Scientist: How does a small binder grip a surface where greasy side chains lie among charged ones? It has to cover the former without leaving the latter buried and unpaired. The target is the TIR domain of human Toll-like receptor 7: CCYDAFIVYDTKDPAVTEWVLAELVAKLEDPREKHFNLCLEERDWLPGQPVLENLSQSIQLSKKTVFVMTDKYAKTENFKIAFYLSHQRLMDEKVDVIILIFLEKPFQKSKFLQLRKRLCGSSVLEWPTNPQAHPYFWQCLKNAL

The starting design is a helical minibinder of 68 residues: GMSEEERESEREMERLLDMLEEARAEHFKNPTRETWARADNLMLKLYANSAGKSVPALLEAFREALNQ

Backbone model:
Amino acid sequence: CCYDAFIVYDTKDPAVTEWVLAELVAKLEDPREKHFNLCLEERDWLPGQPVLENLSQSIQLSKKTVFVMTDKYAKTENFKIAFYLSHQRLMDEKVDVIILIFLEKPFQKSKFLQLRKRLCGSSVLEWPTNPQAHPYFWQCLKNAL
Amino acid sequence: GMSEEERESEREMERLLDMLEEARAEHFKNPTRETWARADNLMLKLYANSAGKSVPALLEAFREALNQ
């Protein structure tokens, strides 16, 4: 695999994009700690290549696919496509290849998350509102990667 | 409160999930293009049921979203 994780997030939501770049990417790619090779649409997709091909390749070339979830994003077709393609890969793998990070609370009744729970016992992480819990969140995420 | 339509959709989802689990187990035991395709077709039916669409309508919605 070329990447440790492909990061799937709502690129149309500025608050989510800021969190992904300023928190997630900054923390996971910090060279002063154990760092990870991440795949990001805005950085790593080939210009001019069809979106489906970039998406499928990103999922296939990454050890894990990480979804950054909000209630709004969970309703979008872009999330549903990416989630479906990640499950296609899971059909051939015996290990869990999907990680979910929830940015909002409470996050409760999505049929697509029900599919996730039933199809695999994947890591599900919540971004804590208490900043004192952030170091624990990062340890859990790094362990799941 | 769930409506009867919601209950029927949930029962169909559970049926499809059971079938998919069986199809995945068969694919792990006998990995062929055909066993993969059966599992994939069941996965598409699950996603379509969740979205309240037929499979062809789901695939068209995916295609349209990807072209944006």
């Amino acid at each position: 695999c070329c990447y440790d994780a492909f990061i799937v997030y709502d690129t149309k939501d500025p608050a989510v994009t800021e969190w992904v770049l300023a928190e997630l990417v900054a923390k996971l790619e910090d060279p002063r700690e154990k760092h990870f090779n991440l795949c990001l649409e805005e950085r790593d997709w080939l210009p001019g290549q069809p979106v489906l091909e970039n998406l499928s390749q990103s999922i296939q070339l990454s050890k894990k696919t990480v979804f950054v979830m909000t209630d709004k994003y969970a309703k979008t077709e872009n999330f549903k496509i990416a989630f479906y393609l990640s499950h296609q890969r899971l059909m051939d793998e015996k290990v869990d290849v999907i990680i979910l990070i929830f940015l909002e609370k409470p996050f409760q009744k999505s049929k697509f998350l029900q599919l996730r729970k039933r199809l695999c016992g994947s890591s599900v992480l919540e971004w804590p509102t208490n900043p004192q819990a952030h170091p624990y969140f990062w340890q859990c995420l790094k362990n799941a990667l | 409160g769930m409506s009867e339509e919601e209950r029927e959709s949930e029962r169909e989802m559970e049926r499809l999930l059971d079938m998919l689990e069986e199809a995945r187990a068969e694919h792990f035991k006998n990995p062929t293009r055909e066993t993969w395709a059966r599992a994939d077709n069941l996965m598409l039916k699950l996603y379509a049921n969740s979205a309240g669409k037929s499979v062809p309508a789901l695939l068209e919605a995916f295609r349209e979203a990807l072209n944006q």

Colleague: All structures and outcomes here are computed rather than measured, with each binding change reflecting how a model rates that variant's predicted interface. Every round is compared with the baseline, the best design up to that point.

Scientist: The first round is L17E+L66V, in binder helices 1 and 3. What do those leucines touch, and what happens?

Colleague: The starting design has no reliable placement on the target, so no contacts can be assigned. The pair is expected to hurt and is dropped. The variant has no reliable placement either, leaving the result unexplained.

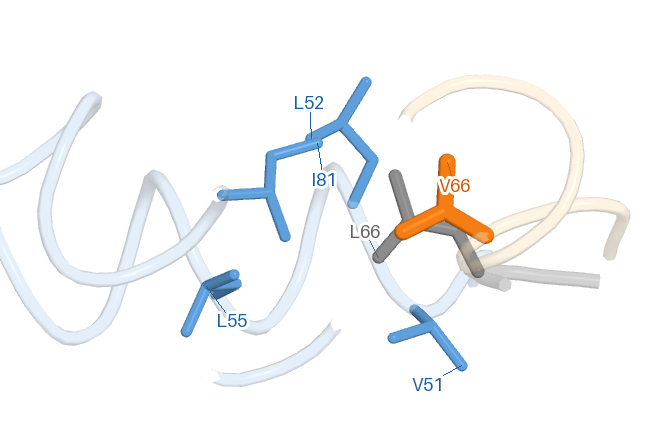
Binder substitution L66V with target Val51, Leu52, Leu55 and Ile81; the old side chain is gray, the new one orange and the target's residues blue. Each close-up shows one of several predicted models, with close polar atoms joined by dashes; the text goes by what most predictions agree on, which may be fewer bonds.

Scientist: What about A39I, in helix 2?

Colleague: Binder Ala39 likewise has no assignable partners. The larger, branched isoleucine is predicted to be harmful, and the docking remains too uncertain to say why. The starting design stays the baseline.

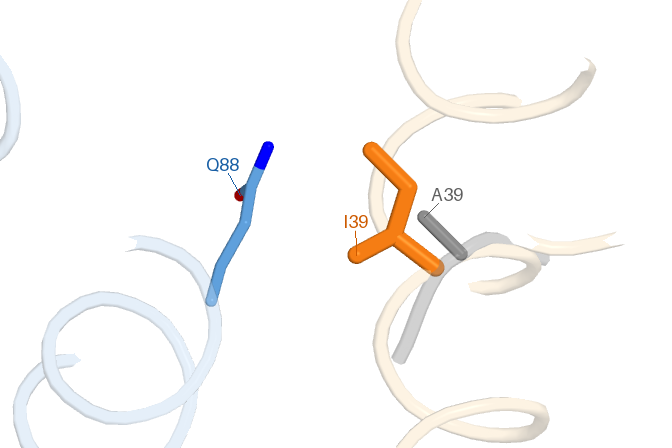
A39I beside target Gln88, with the old binder laid onto the new pose.

Scientist: And N49H+F62W, in helices 2 and 3?

Colleague: Neither old residue has dependable contacts. Together the substitutions are expected to help greatly, and both enter the baseline. The binder now has a defined position: its Trp62 lies against target Glu77, Lys80, Ile81 and Tyr84 and hydrogen-bonds to Glu77. Tryptophan offers a broader ring than phenylalanine, plus an NH donor, which plausibly suits this partly charged patch. Binder His49 finds no consistent partner, but this round cannot separate the two substitutions.

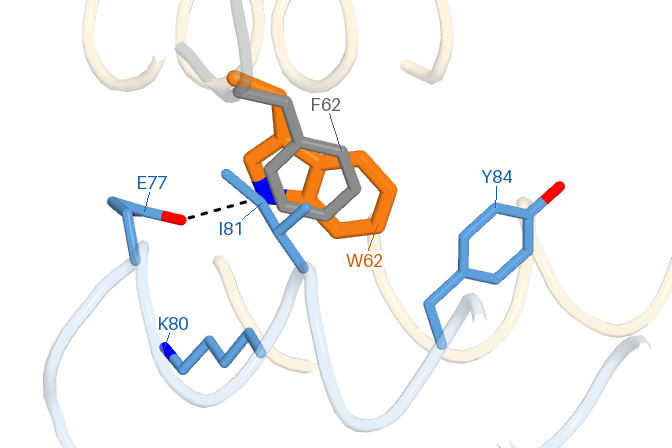
F62W with target Glu77, Lys80, Ile81 and Tyr84.

Scientist: What does W36F do in helix 2?

Colleague: Binder Trp36 rests on target Gln88 and Met91. The swap is predicted to be harmless but no real gain, so it is not kept. Phe36 meets target Gln88 and Asp92. Helix 1 gains contacts while helix 2 loses some with target Tyr84 and Lys80, and these shifts may cancel.

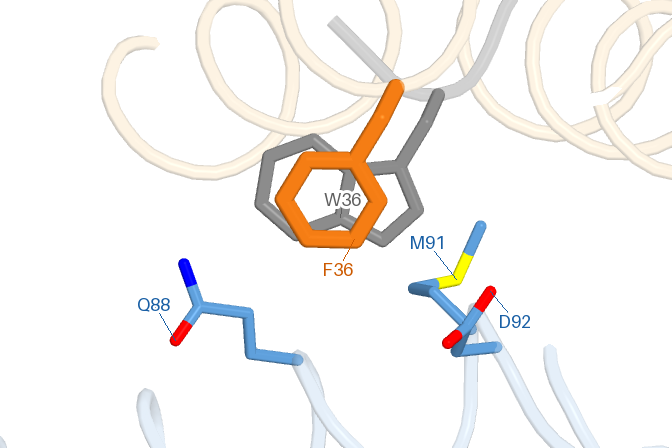
W36F with target Gln88, Met91 and Asp92.

Scientist: How about L20W+L46W?

Colleague: Binder Leu20, in helix 1, touches target Leu119, while Leu46, in helix 2, has no lasting contact. The pair is predicted to be helpful and is carried forward. Trp20 lies against target Met91, and Trp46 reaches target Lys111, Phe112 and Leu115. The large ring at 46 probably covers nonpolar surface that leucine misses, though its share of the benefit is not isolated.

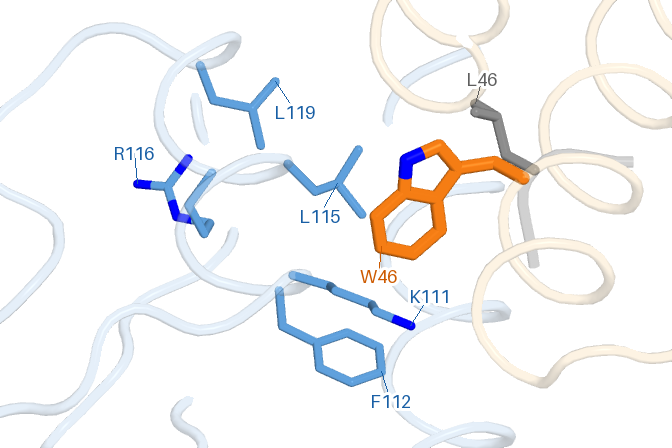
L46W with target Lys111, Phe112, Leu115, Arg116 and Leu119.

Scientist: What happens with E21N+R24F+W46F?

Colleague: In binder helix 1, Glu21 forms a salt bridge with target Arg118, while Arg24 leans on target Leu90 and Met91 and hydrogen-bonds to the backbone of Leu90 and Glu93. Binder Trp46 covers the patch just described. This combination is expected to hurt, so the baseline stands. All three new residues still touch the target, but Asn21 has no charge for the salt bridge and the Phe24 ring cannot donate those hydrogen bonds. The polar losses are a likely cause.

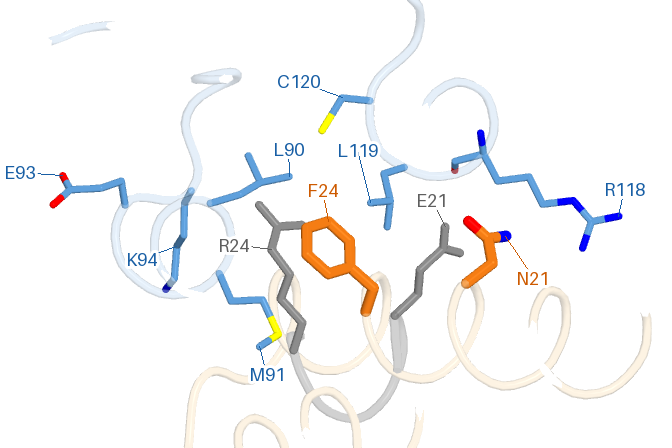
R24F and E21N with target residues including Leu90, Met91, Glu93, Arg118 and Leu119.

Scientist: And W20L+H27Y, both in helix 1?

Colleague: Binder Trp20 sits on target Met91, and His27 only grazes target Met91 and Asp92. The pair is predicted to be harmful and is set aside. Leu20 returns to target Leu119, while Tyr27 touches target Met91 and hydrogen-bonds to Asp92. Meanwhile, binder Arg24 trades its backbone partners, target Leu90 and Glu93, for Leu119. With both gains and losses, the contacts give no clear explanation.

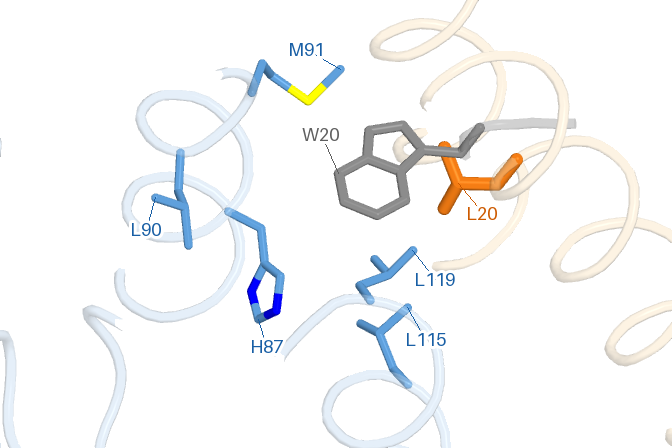
W20L with target His87, Leu90, Met91, Leu115 and Leu119.

Scientist: What about M13G+L17I+W36N?

Colleague: In binder helix 1, Met13 touches target Lys111, and Leu17 touches target Leu115 and Arg118. Binder Trp36 still covers target Gln88 and Met91. These substitutions are expected to hurt, and none is kept. Ile17 retains its partners, but Gly13 has none and Asn36 only brushes target Met91. Lost nonpolar coverage may be responsible, and glycine also tends to destabilize helices.

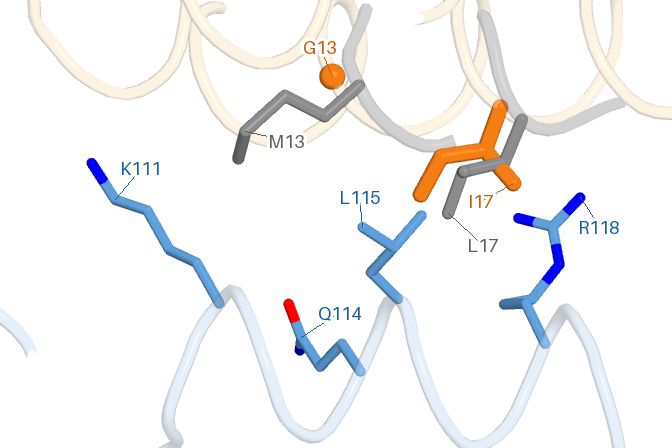
L17I and M13G with target Lys111, Gln114, Leu115 and Arg118.

Scientist: How does W36S+W62F fare?

Colleague: Binder Trp36 contacts target Gln88 and Met91, and Trp62 contacts target Glu77, Lys80, Ile81 and Tyr84. Replacing both is predicted to be very harmful, and the baseline is unchanged. The binder no longer settles into a trustworthy position. That fits an anchoring role for Trp62, although losing the ring at 36 may contribute.

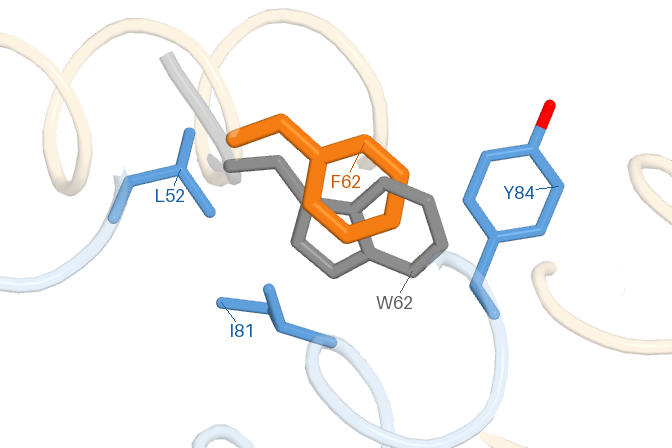
W62F with target Leu52, Ile81 and Tyr84, the old binder laid onto the new pose.

Scientist: What does W36F alone do on the present baseline?

Colleague: Binder Trp36 again starts on target Gln88 and Met91. This time the swap is expected to hurt and is not adopted. Phe36 keeps both partners and adds target Asp92. Helix 1 gains polar contacts near its start but loses contacts farther along, with target Arg118, Glu93 and Met91. The cost may come from a shift of the whole binder.

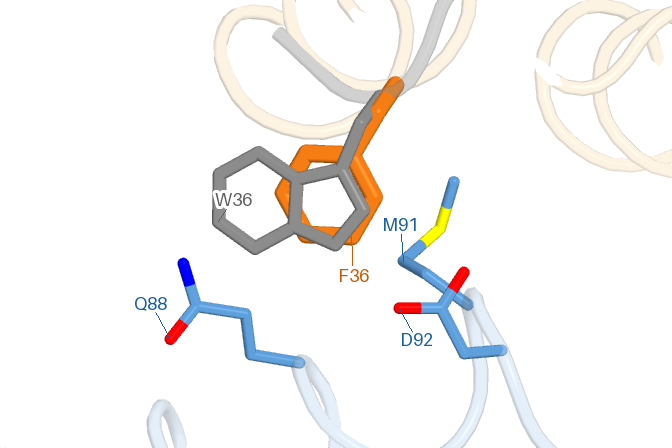
W36F beside target Gln88, Met91 and Asp92.

Scientist: And W36F+Y47L+E64A?

Colleague: Binder Trp36 has those same partners. Tyr47, in helix 2, touches target Phe83, Tyr84 and Phe112 and hydrogen-bonds to the Tyr84 backbone, while binder Glu64, in helix 3, has no persistent contact. The set is predicted to be slightly helpful and joins the baseline. Phe36 holds target Gln88 and Met91, Leu47 meets target Lys80 and Tyr84, and binder Ala64 remains without a partner. Smaller side chains may let helix 2 seat differently. Since W36F alone is neutral or harmful in the predictions, the gain probably depends on its companions.

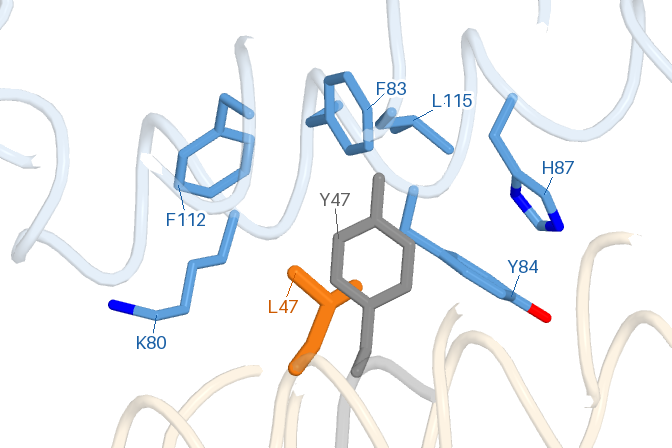
Y47L with target Lys80, Phe83, Tyr84, His87, Phe112 and Leu115.

Scientist: What about W20L by itself?

Colleague: Binder Trp20 now rests against target His87. Restoring leucine is expected to help slightly, and it is kept. Leu20 contacts target Leu119, and binder Arg24 gains a hydrogen bond to that residue's backbone, perhaps because it has more room. Both contacts also appear in the unfavorable W20L+H27Y, so any benefit seems to depend on the surrounding residues.

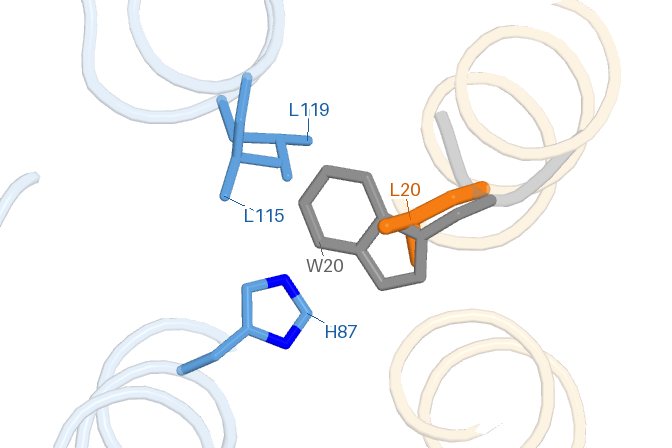
W20L with target His87, Leu115 and Leu119.

Scientist: What happens with A51Y+W62Y?

Colleague: Binder Ala51, in helix 2, just skims target Lys80, while Trp62 occupies its usual patch and hydrogen-bonds to target Glu77. The pair is expected to hurt badly and is discarded. Tyr51 touches target Lys80 and Phe112, but Tyr62 lands elsewhere, against target Leu52 and Leu85, with a hydrogen bond to Ser56. Tyrosine may fit the tryptophan site poorly, or the bulk at 51 may displace the binder.

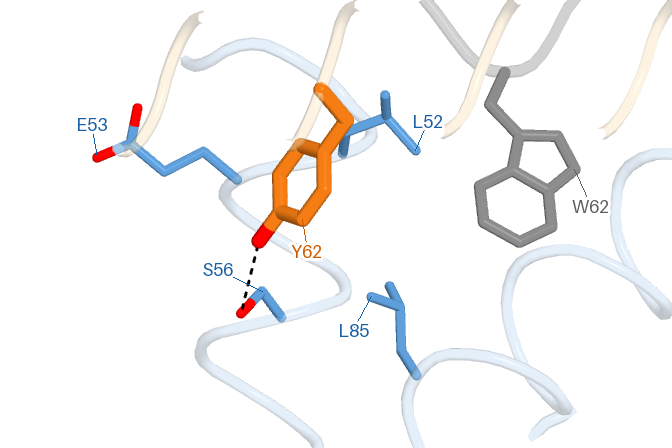
W62Y with target Leu52, Glu53, Ser56 and Leu85, the old binder laid onto the new pose.

Scientist: And D40S+M43V+L44T, all in helix 2?

Colleague: Binder Asp40 hydrogen-bonds to target Tyr84 and Gln88, Met43 reaches target Phe83, His87 and Leu115, and Leu44 lies on target Tyr84. The trio is predicted to be very harmful, so the baseline holds. Ser40 and Thr44 scarcely reach the target, and Val43 keeps only target His87. The shorter side chains probably leave the middle of the interface underfilled and its hydrogen bonds unmade.

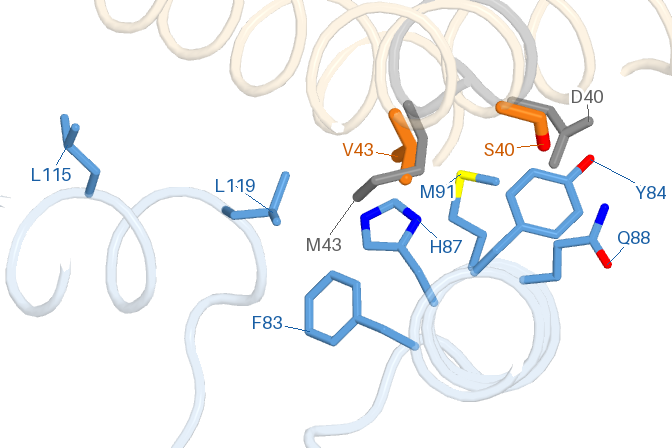
M43V and D40S with target residues including Phe83, Tyr84, His87, Gln88 and Leu115.

Scientist: Which design comes out best overall?

Colleague: The one carrying W36F+L46W+Y47L+N49H+F62W+E64A. It has a confidently modelled interface and is predicted to bind far better than the start: GMSEEERESEREMERLLDMLEEARAEHFKNPTRETFARADNLMLKWLAHSAGKSVPALLEAWRAALNQ

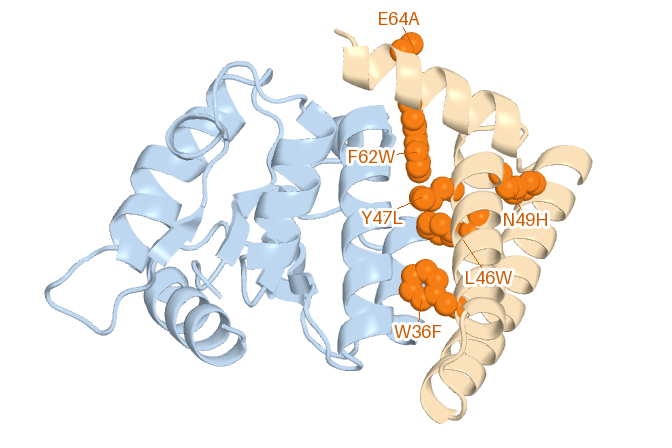
The whole final complex, with the target pale blue, the binder pale orange and side chains that differ from the start as orange spheres.

Scientist: So what does this target want from a binder?

Colleague: The predictions favor tryptophan at binder position 62, covering target Lys80, Ile81 and Tyr84 while hydrogen-bonding to Glu77. On helix 2, they favor an acceptor such as Asp40 for target Tyr84 and Gln88, sizeable nonpolar side chains at 43, 44 and 47, an aromatic ring at 36 over target Met91, and tryptophan at 46 against target Lys111, Phe112 and Leu115. On helix 1, they favor nonpolar Met13, Leu17 and, narrowly, Leu20, along with acidic residues near target Arg118 and an arginine at 24 that can reach the target's backbone.

They argue against replacing binder Trp62, shortening the side chains in the middle of helix 2, or removing the charges at 21 and 24. Most of these preferences come from grouped substitutions, so each position's share remains an inference.